Substitutions in a minibinder against a Panacea domain protein

The starting design is an 85-residue minibinder that rests its first and second helices against its target, the antitoxin SocA-like Panacea domain-containing protein. Every structure here is a model, and every effect on binding is predicted from those models rather than measured.

Target sequence: MYDVLKIVNWMRVKNKAELIENENAEELTQMKAMKLLYYVQGVSLVYLKHRMFPDDILAWKYGPAVSKVHQKYQGQREIVGEVSENDIDDYNELSANSRVNNVLNTVWDTFGYMSASQLLKQTHKESPWKNTKQSEVITDDEMKKYFSKIVSE

Starting binder sequence: GLEEEIDAFYEVVLEFLDEEPGKSNAELEELITSFLDLGMWFEEFRQEAKGSLDSPENQARLKAFRDEFNFLRERITDAARRVLQ

Backbone model:
Amino acid sequence: MYDVLKIVNWMRVKNKAELIENENAEELTQMKAMKLLYYVQGVSLVYLKHRMFPDDILAWKYGPAVSKVHQKYQGQREIVGEVSENDIDDYNELSANSRVNNVLNTVWDTFGYMSASQLLKQTHKESPWKNTKQSEVITDDEMKKYFSKIVSE
Amino acid sequence: GLEEEIDAFYEVVLEFLDEEPGKSNAELEELITSFLDLGMWFEEFRQEAKGSLDSPENQARLKAFRDEFNFLRERITDAARRVLQ
Repeated sequence: MYDVLKIVNWMRVKNKAELIENENAEELTQMKAMKLLYYVQGVSLVYLKHRMFPDDILAWKYGPAVSKVHQKYQGQREIVGEVSENDIDDYNELSANSRVNNVLNTVWDTFGYMSASQLLKQTHKESPWKNTKQSEVITDDEMKKYFSKIVSE
Repeated sequence: GLEEEIDAFYEVVLEFLDEEPGKSNAELEELITSFLDLGMWFEEFRQEAKGSLDSPENQARLKAFRDEFNFLRERITDAARRVLQ
């Protein structure tokens, strides 16, 4: 398992490359990052057979959330800014594990084009969020049930 | 109160997103995302301020949330009108 903030740094580096290449690319927000982390964890539970990161996914009114990420970026909407050498090191560490890299890129390629509002709308319709009482933990079992259908195709 | 106003506008935004799924406008999307962020921060504020809302510090924070909400609601309403017309 990885510190969830390393996975966010992977996303920040990934999005930074997009921002450099395309003037119309959207800068990654805290809200979007937390929604993508929910997909990362759900896919990891099915594909890797374990959590990608130890943090719980919370069923907030505004969609799946990760408390540590919210606290790290408190008061910030966009979270990319300047990418440091440490951020690049985190990206390279995660990318060097082929199965982890496959999960991260699959989630990014499948959901990363969607806006934060589109992801909010989508996650509200999915059983893991819908079946979880507001502010409570979305369980591994709820995520495994849902993502088993998605990952198994 | 402000909570009820934010919740009411949140439902308006959700219904707009359902009705116009293919509509894109970078300004409107940024404004909506900013409003959703505000709602998230306000929920956290309510939890932190529970039992101490009367304090001058929390009243100032509440006013800041209200000012930002009024600003975003007006901007979103204006931008949505332009997209729909």

The binder's second helix supplies the nonpolar center of the interface. Its L36 lies against target M31, Y62, S117 and L120, and its M40 nestles among target M31, M34, W60, Y62 and H70, with binder W41 alongside. Acidic residues on the same helix flank this patch: E29 hydrogen bonds to target S115 and S117, D37 pairs with target R77, E43 pairs with target K61, and E44 hydrogen bonds to target H70 and Q71. From the first helix, Y10 leans on target K61 and Y62, while D7 and D18 form salt bridges with target K61 and K121, respectively.

Each mutant is compared with the reference, meaning the best design so far. At the outset, that is the starting design.

The first mutant carries D18F on the first helix, and its predicted binding is weaker. Phenylalanine has no charge with which to continue the aspartate's salt bridge to target K121. Losing that attraction is a plausible cause, but the mutant cannot be placed reliably on the target, so what the ring does is unknown.

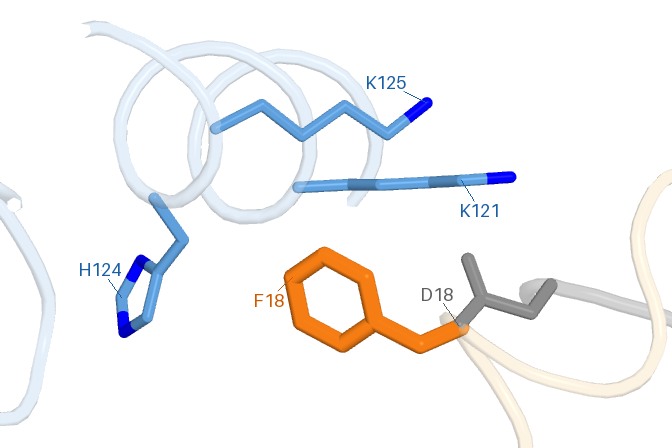
Binder substitution D18F near target K121, H124 and K125, with the old side chain in gray, the new one in orange and target residues in blue. Dashes in these pictures mark polar contacts in a single prediction; some don't hold up in repeat predictions, and the text doesn't count them.

D7E, near the beginning of the same helix, leaves predicted binding about the same. Glutamate keeps the salt bridge to target K61, and its extra methylene lets it lie against that lysine, while binder Y10 loses its hydrogen bond to target H124. Either acid seems able to reach the flexible lysine. The reference keeps D7.

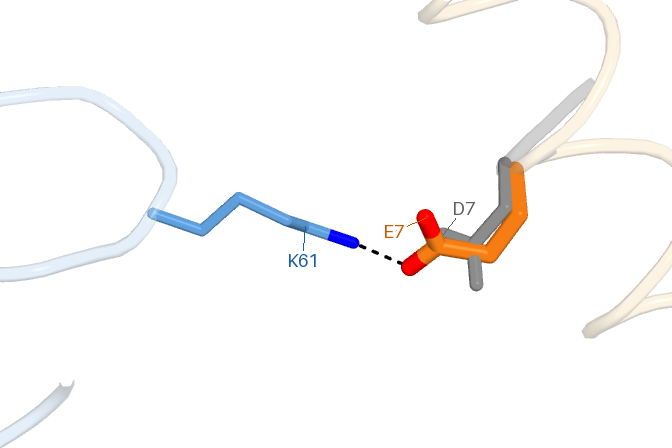
Binder substitution D7E beside target K61.

Combining L14W on the first helix with E29S and E43H on the second gives a mutant that underperforms in silico. In the reference, L14 only grazes target L120, E29 bonds to target S115 and S117, and E43 pairs with target K61. Serine has less reach than glutamate, histidine lacks its negative charge, and tryptophan needs more room than leucine. Any of these could matter, and no dependable model of the complex emerges to separate them.

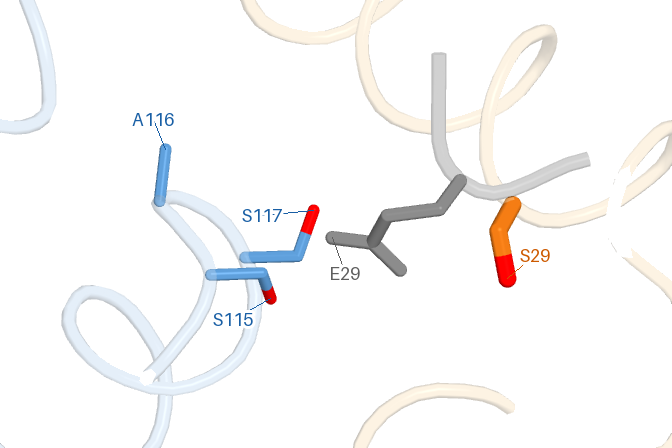
Binder substitution E29S with target S115, A116 and S117.

With D18G, M40W and E44K together, predicted binding is weaker. Glycine gives up the charge that paired with target K121, tryptophan puts a rigid ring where methionine fitted among target M31, W60 and Y62, and lysine reverses the charge facing target H70. Crowding and lost polar contacts are both reasonable guesses, although the mutant's placement is uncertain and no single substitution can be blamed.

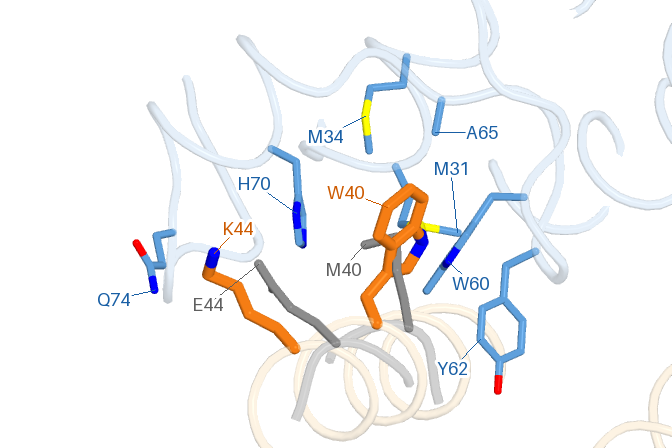
Binder substitutions M40W and E44K among target M31, M34, W60, Y62, H70 and Q74.

On its own, E29Q in the second helix underperforms the reference in silico. Glutamine is nearly the size of glutamate, but its neutral amide generally accepts hydrogen bonds less strongly than a carboxylate. This suggests that target S115 and S117 favor a charged partner, though there is no trustworthy bound structure in which to check. The starting design remains the reference.

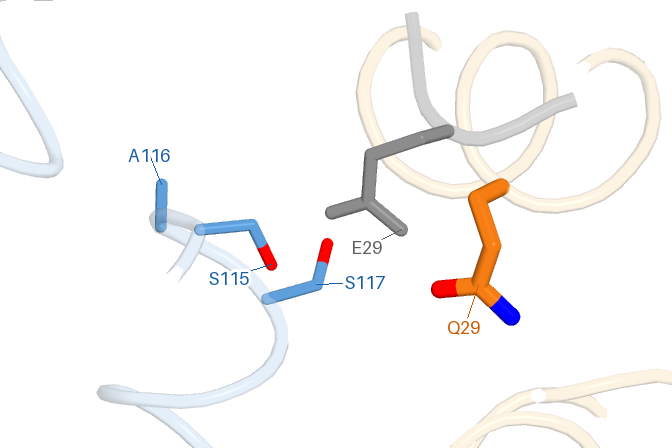
Binder substitution E29Q next to target S115, A116 and S117.

D37Y, in the middle of the second helix, makes predicted binding stronger. The aspartate lay against target R77 and formed a salt bridge with it. Tyrosine surrenders that bridge but still rests on the arginine, and it extends across target T29, Q30 and M31, hydrogen bonding to T29 and to the backbone of Q30 and M31. Nearby, binder E30 picks up a salt bridge to R77, and binder L14 settles against target L120, while binder E29, M40 and W41 each lose some packing. The likely benefit is that a larger side chain covers more of this surface while R77 still has an acidic partner. This mutant becomes the reference.

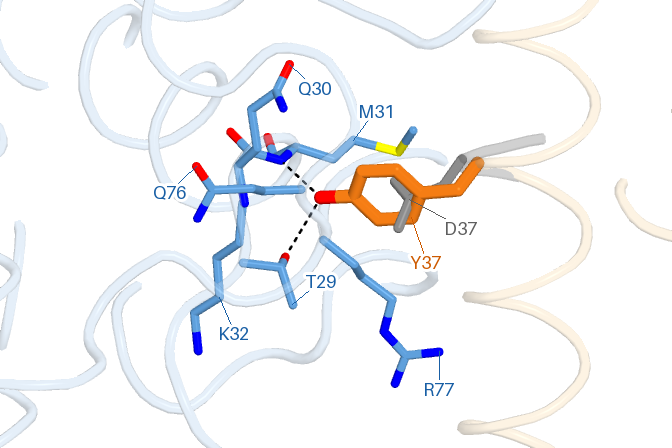
Binder substitution D37Y with target T29, Q30, M31 and R77.

The mutant bearing E29Q, G39W and W41K, all on the second helix, has far weaker predicted binding. E29Q, which alters the partner of target S115 and S117, was already unfavorable alone. In addition, a bulky ring replaces a glycine that just brushed target Y62, and a charged chain replaces the tryptophan lying on target G75. These may deepen the loss, but the modelling finds no convincing bound arrangement to show how.

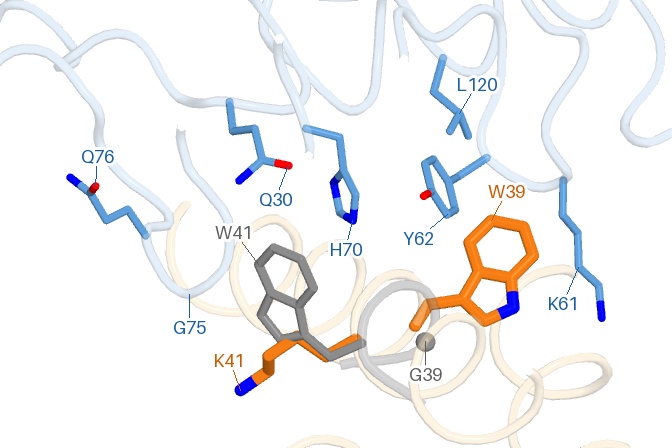
Binder substitutions G39W and W41K near target Q30, Y62, H70 and G75.

Y10E, on the first helix, underperforms in silico by a wide margin. Tyrosine lay against target K61 and Y62 and hydrogen bonded to the K61 backbone and to target H124. Glutamate still touches Y62 and gains a salt bridge to K61, but those hydrogen bonds disappear, and binder L17 and M40 lose contact with target S117 and M31, respectively. A charge is costly to pull out of water, and the new salt bridge apparently cannot repay that cost and the loss of the ring.

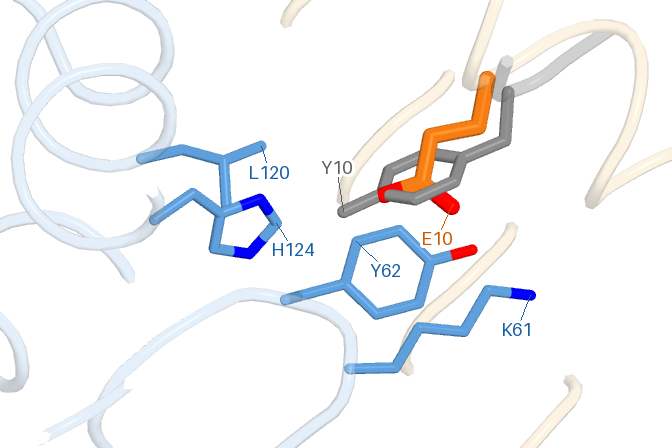
Binder substitution Y10E amid target K61, Y62, L120 and H124.

P21E, in the loop after the first helix, makes no appreciable difference to predicted binding. Proline only skimmed target K121, and glutamate finds no lasting partner. An acid merely in the neighborhood of a lysine need not pair with it, and the reference keeps P21.

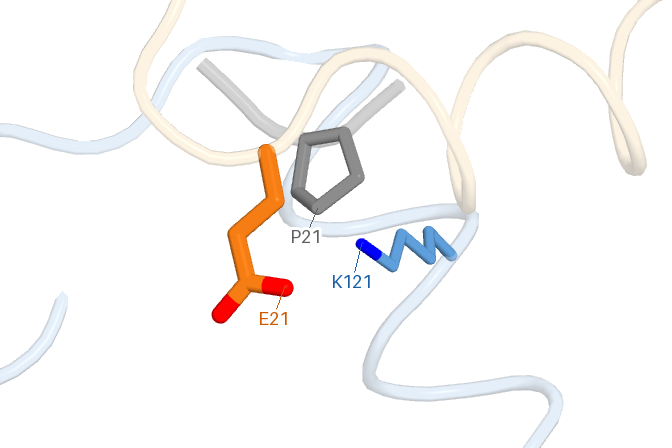
Binder substitution P21E and target K121.

When the second helix receives Y37E, predicted binding is weaker. Glutamate preserves the hydrogen bonds to target T29 and the M31 backbone and still lies against M31 and R77. However, it no longer packs against T29 or engages Q30, and binder E30 and T33 lose their contacts with target R77. Both acids have now fared worse than tyrosine here, which suggests that the site prefers an uncharged side chain with more nonpolar surface, despite the adjacent arginine.

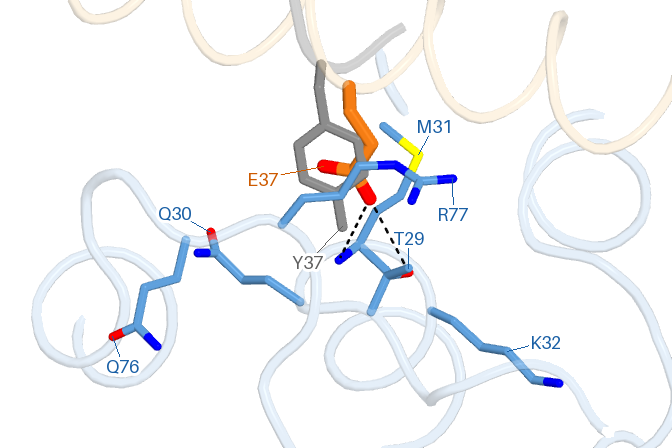
Binder substitution Y37E facing target T29, Q30, M31 and R77.

D18G, S34F and E48Q, made together, underperform in silico. In the current reference, binder D18 pairs with target K125, a bridge that glycine cannot make. Phenylalanine at 34 trades serine's hydrogen bond to target R77 for packing, and binder E30 loses its bridge to that arginine. Binder position 48 stays at the fringe of target Q74. The lost polar contacts may explain the result, though their shares cannot be separated.

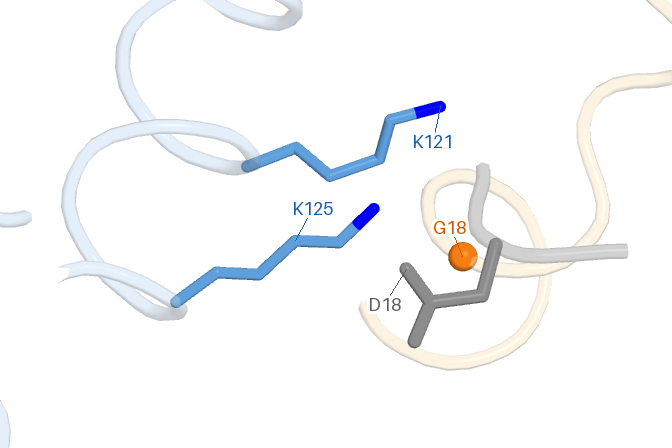
Binder substitution D18G near target K121 and K125.

Another mutant joins D7E with T33E and G39L on the second helix, and it is predicted to bind more weakly. Locally it looks attractive: E7 keeps the bridge to target K61, E33 adds a bridge to target R77 and a hydrogen bond to target T29, and L39 reaches target Y62. Yet binder L36 loses its hold on target Y62 and S117, and binder L14 leaves target L120. Since D7E alone was neutral, the larger side chains at 33 or 39 may be making new contacts at the expense of the central packing.

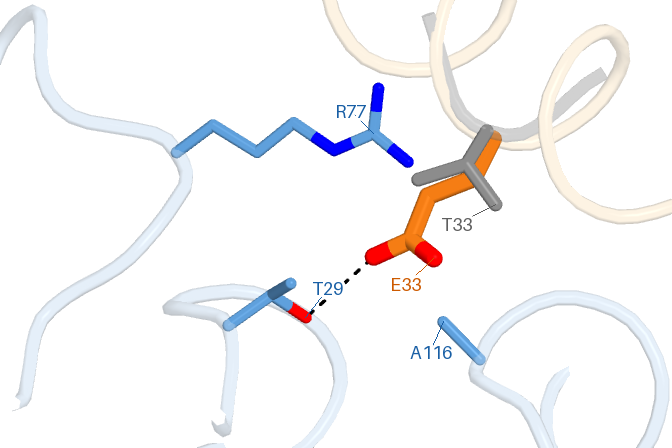
Binder substitution T33E with target T29, R77 and A116.

E44D, farther along the second helix, outperforms the reference in silico. In that reference, glutamate hydrogen bonds to target H70 and Q74 and lies against Q74. Aspartate, one methylene shorter, lets go of Q74 and both bonds to and rests against H70. A shorter side chain has less freedom to lose on binding, and it may also fit the histidine more snugly. The new reference carries D37Y and E44D.

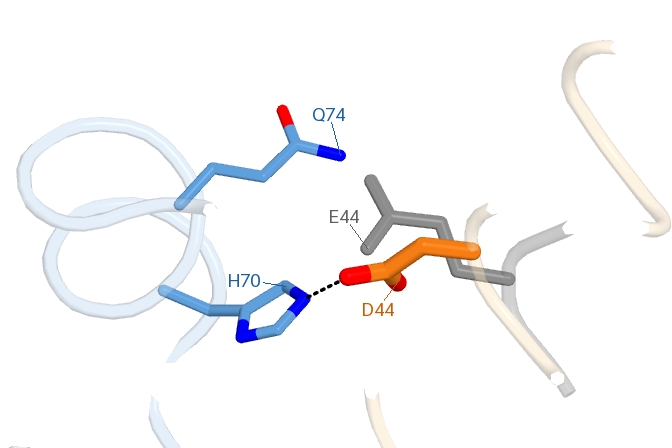
Binder substitution E44D beside target H70 and Q74.

With Y37L, the design performs about as well as the reference in silico. Leucine makes none of tyrosine's side-chain hydrogen bonds, but it sits against target Q30, M31 and R77. Binder T33 gains packing with target T29 and A116, while binder D18 and E30 lose their salt bridges. Taken with the aspartate and glutamate results, this implies that nonpolar coverage matters more at 37 than the hydroxyl does. Y37 stays in the reference.

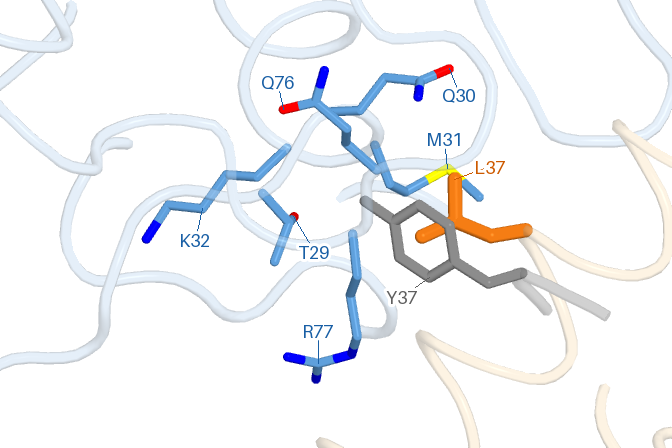
Binder substitution Y37L alongside target T29, Q30, M31 and R77.

Making Y10L, P21L and E43D at once yields stronger predicted binding. Leucine at 10 keeps the packing against target K61 and Y62 without tyrosine's hydrogen bonds, and along the same helix binder L14 and L17 gain contact with target H124 and K121, respectively. L21 in the loop has no persistent partner, and D43 retains the salt bridge to target K61. Elsewhere, binder S34 loses its bond to target R77, and binder Y37 its packing against target T29. Perhaps the smaller residue at 10 lets the first helix settle closer, or the shorter acid holds K61 better, but none of the substitutions was tested alone. All three pass into the reference.

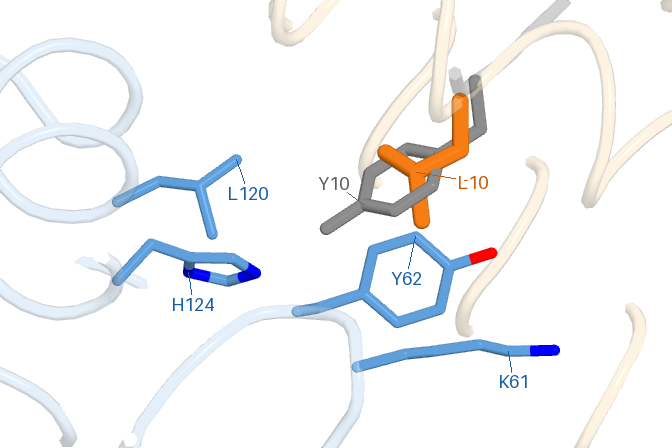
Binder substitution Y10L among target K61, Y62, L120 and H124.

S24V, in the loop between the first and second helices, leaves predicted binding essentially unchanged. Neither serine nor valine keeps in contact with the target, which is consistent with the lack of effect. The substitution is not carried forward.

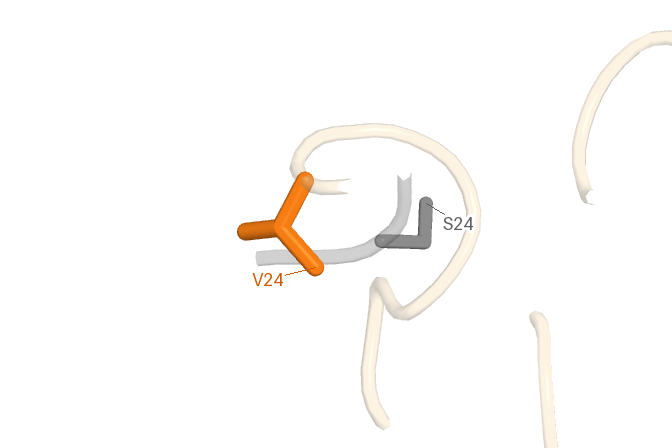
Binder substitution S24V, with no target residue close enough to be drawn.

The best design overall therefore carries Y10L, P21L, D37Y, E43D and E44D. Its predicted binding is far stronger than that of the starting design, and its interface is modelled with confidence.

Best binder sequence: GLEEEIDAFLEVVLEFLDEELGKSNAELEELITSFLYLGMWFDDFRQEAKGSLDSPENQARLKAFRDEFNFLRERITDAARRVLQ

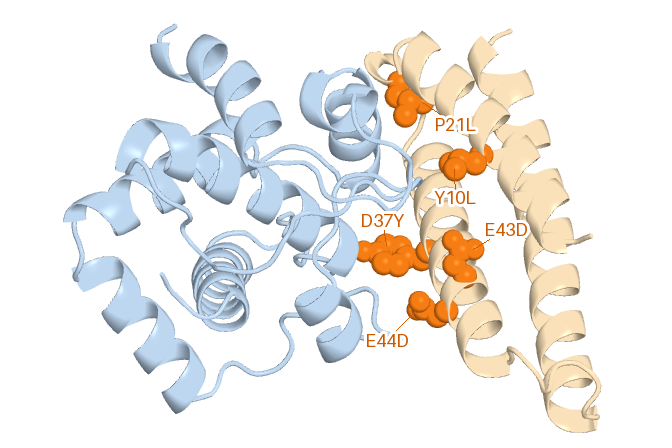
The whole final complex, with the target in pale blue, the binder in pale orange and the side chains that differ from the start as orange spheres.

For this target, the predictions favor a nonpolar center bordered by well-placed acids. Binder L36 and M40 cover the surface around target M31 and Y62, and L10, L14 and L17 extend the packing toward target L120, K121 and H124. Position 37 does best with a sizable uncharged side chain, tyrosine or leucine, against target M31 and R77. Position 10 likewise accommodates leucine or tyrosine. Around the edge, the favored residues are aspartate or glutamate at 7 and 43 for target K61, aspartate at 18 near target K121 and K125, glutamate at 29 for target S115 and S117, and the shorter aspartate at 44 for target H70. Binder E30 supplies the partner for target R77.

The predictions argue against an acid at 10 or 37, even where it forms a salt bridge, and against removing the charge at 18 or 29. Extra bulk at 39 or 40 and lysine at 41 or 44 also look unwise, although these appear only in combined mutants. The single substitutions at loop positions 21 and 24 make little difference, and added contacts seem worthwhile only when the packing around L36 survives them.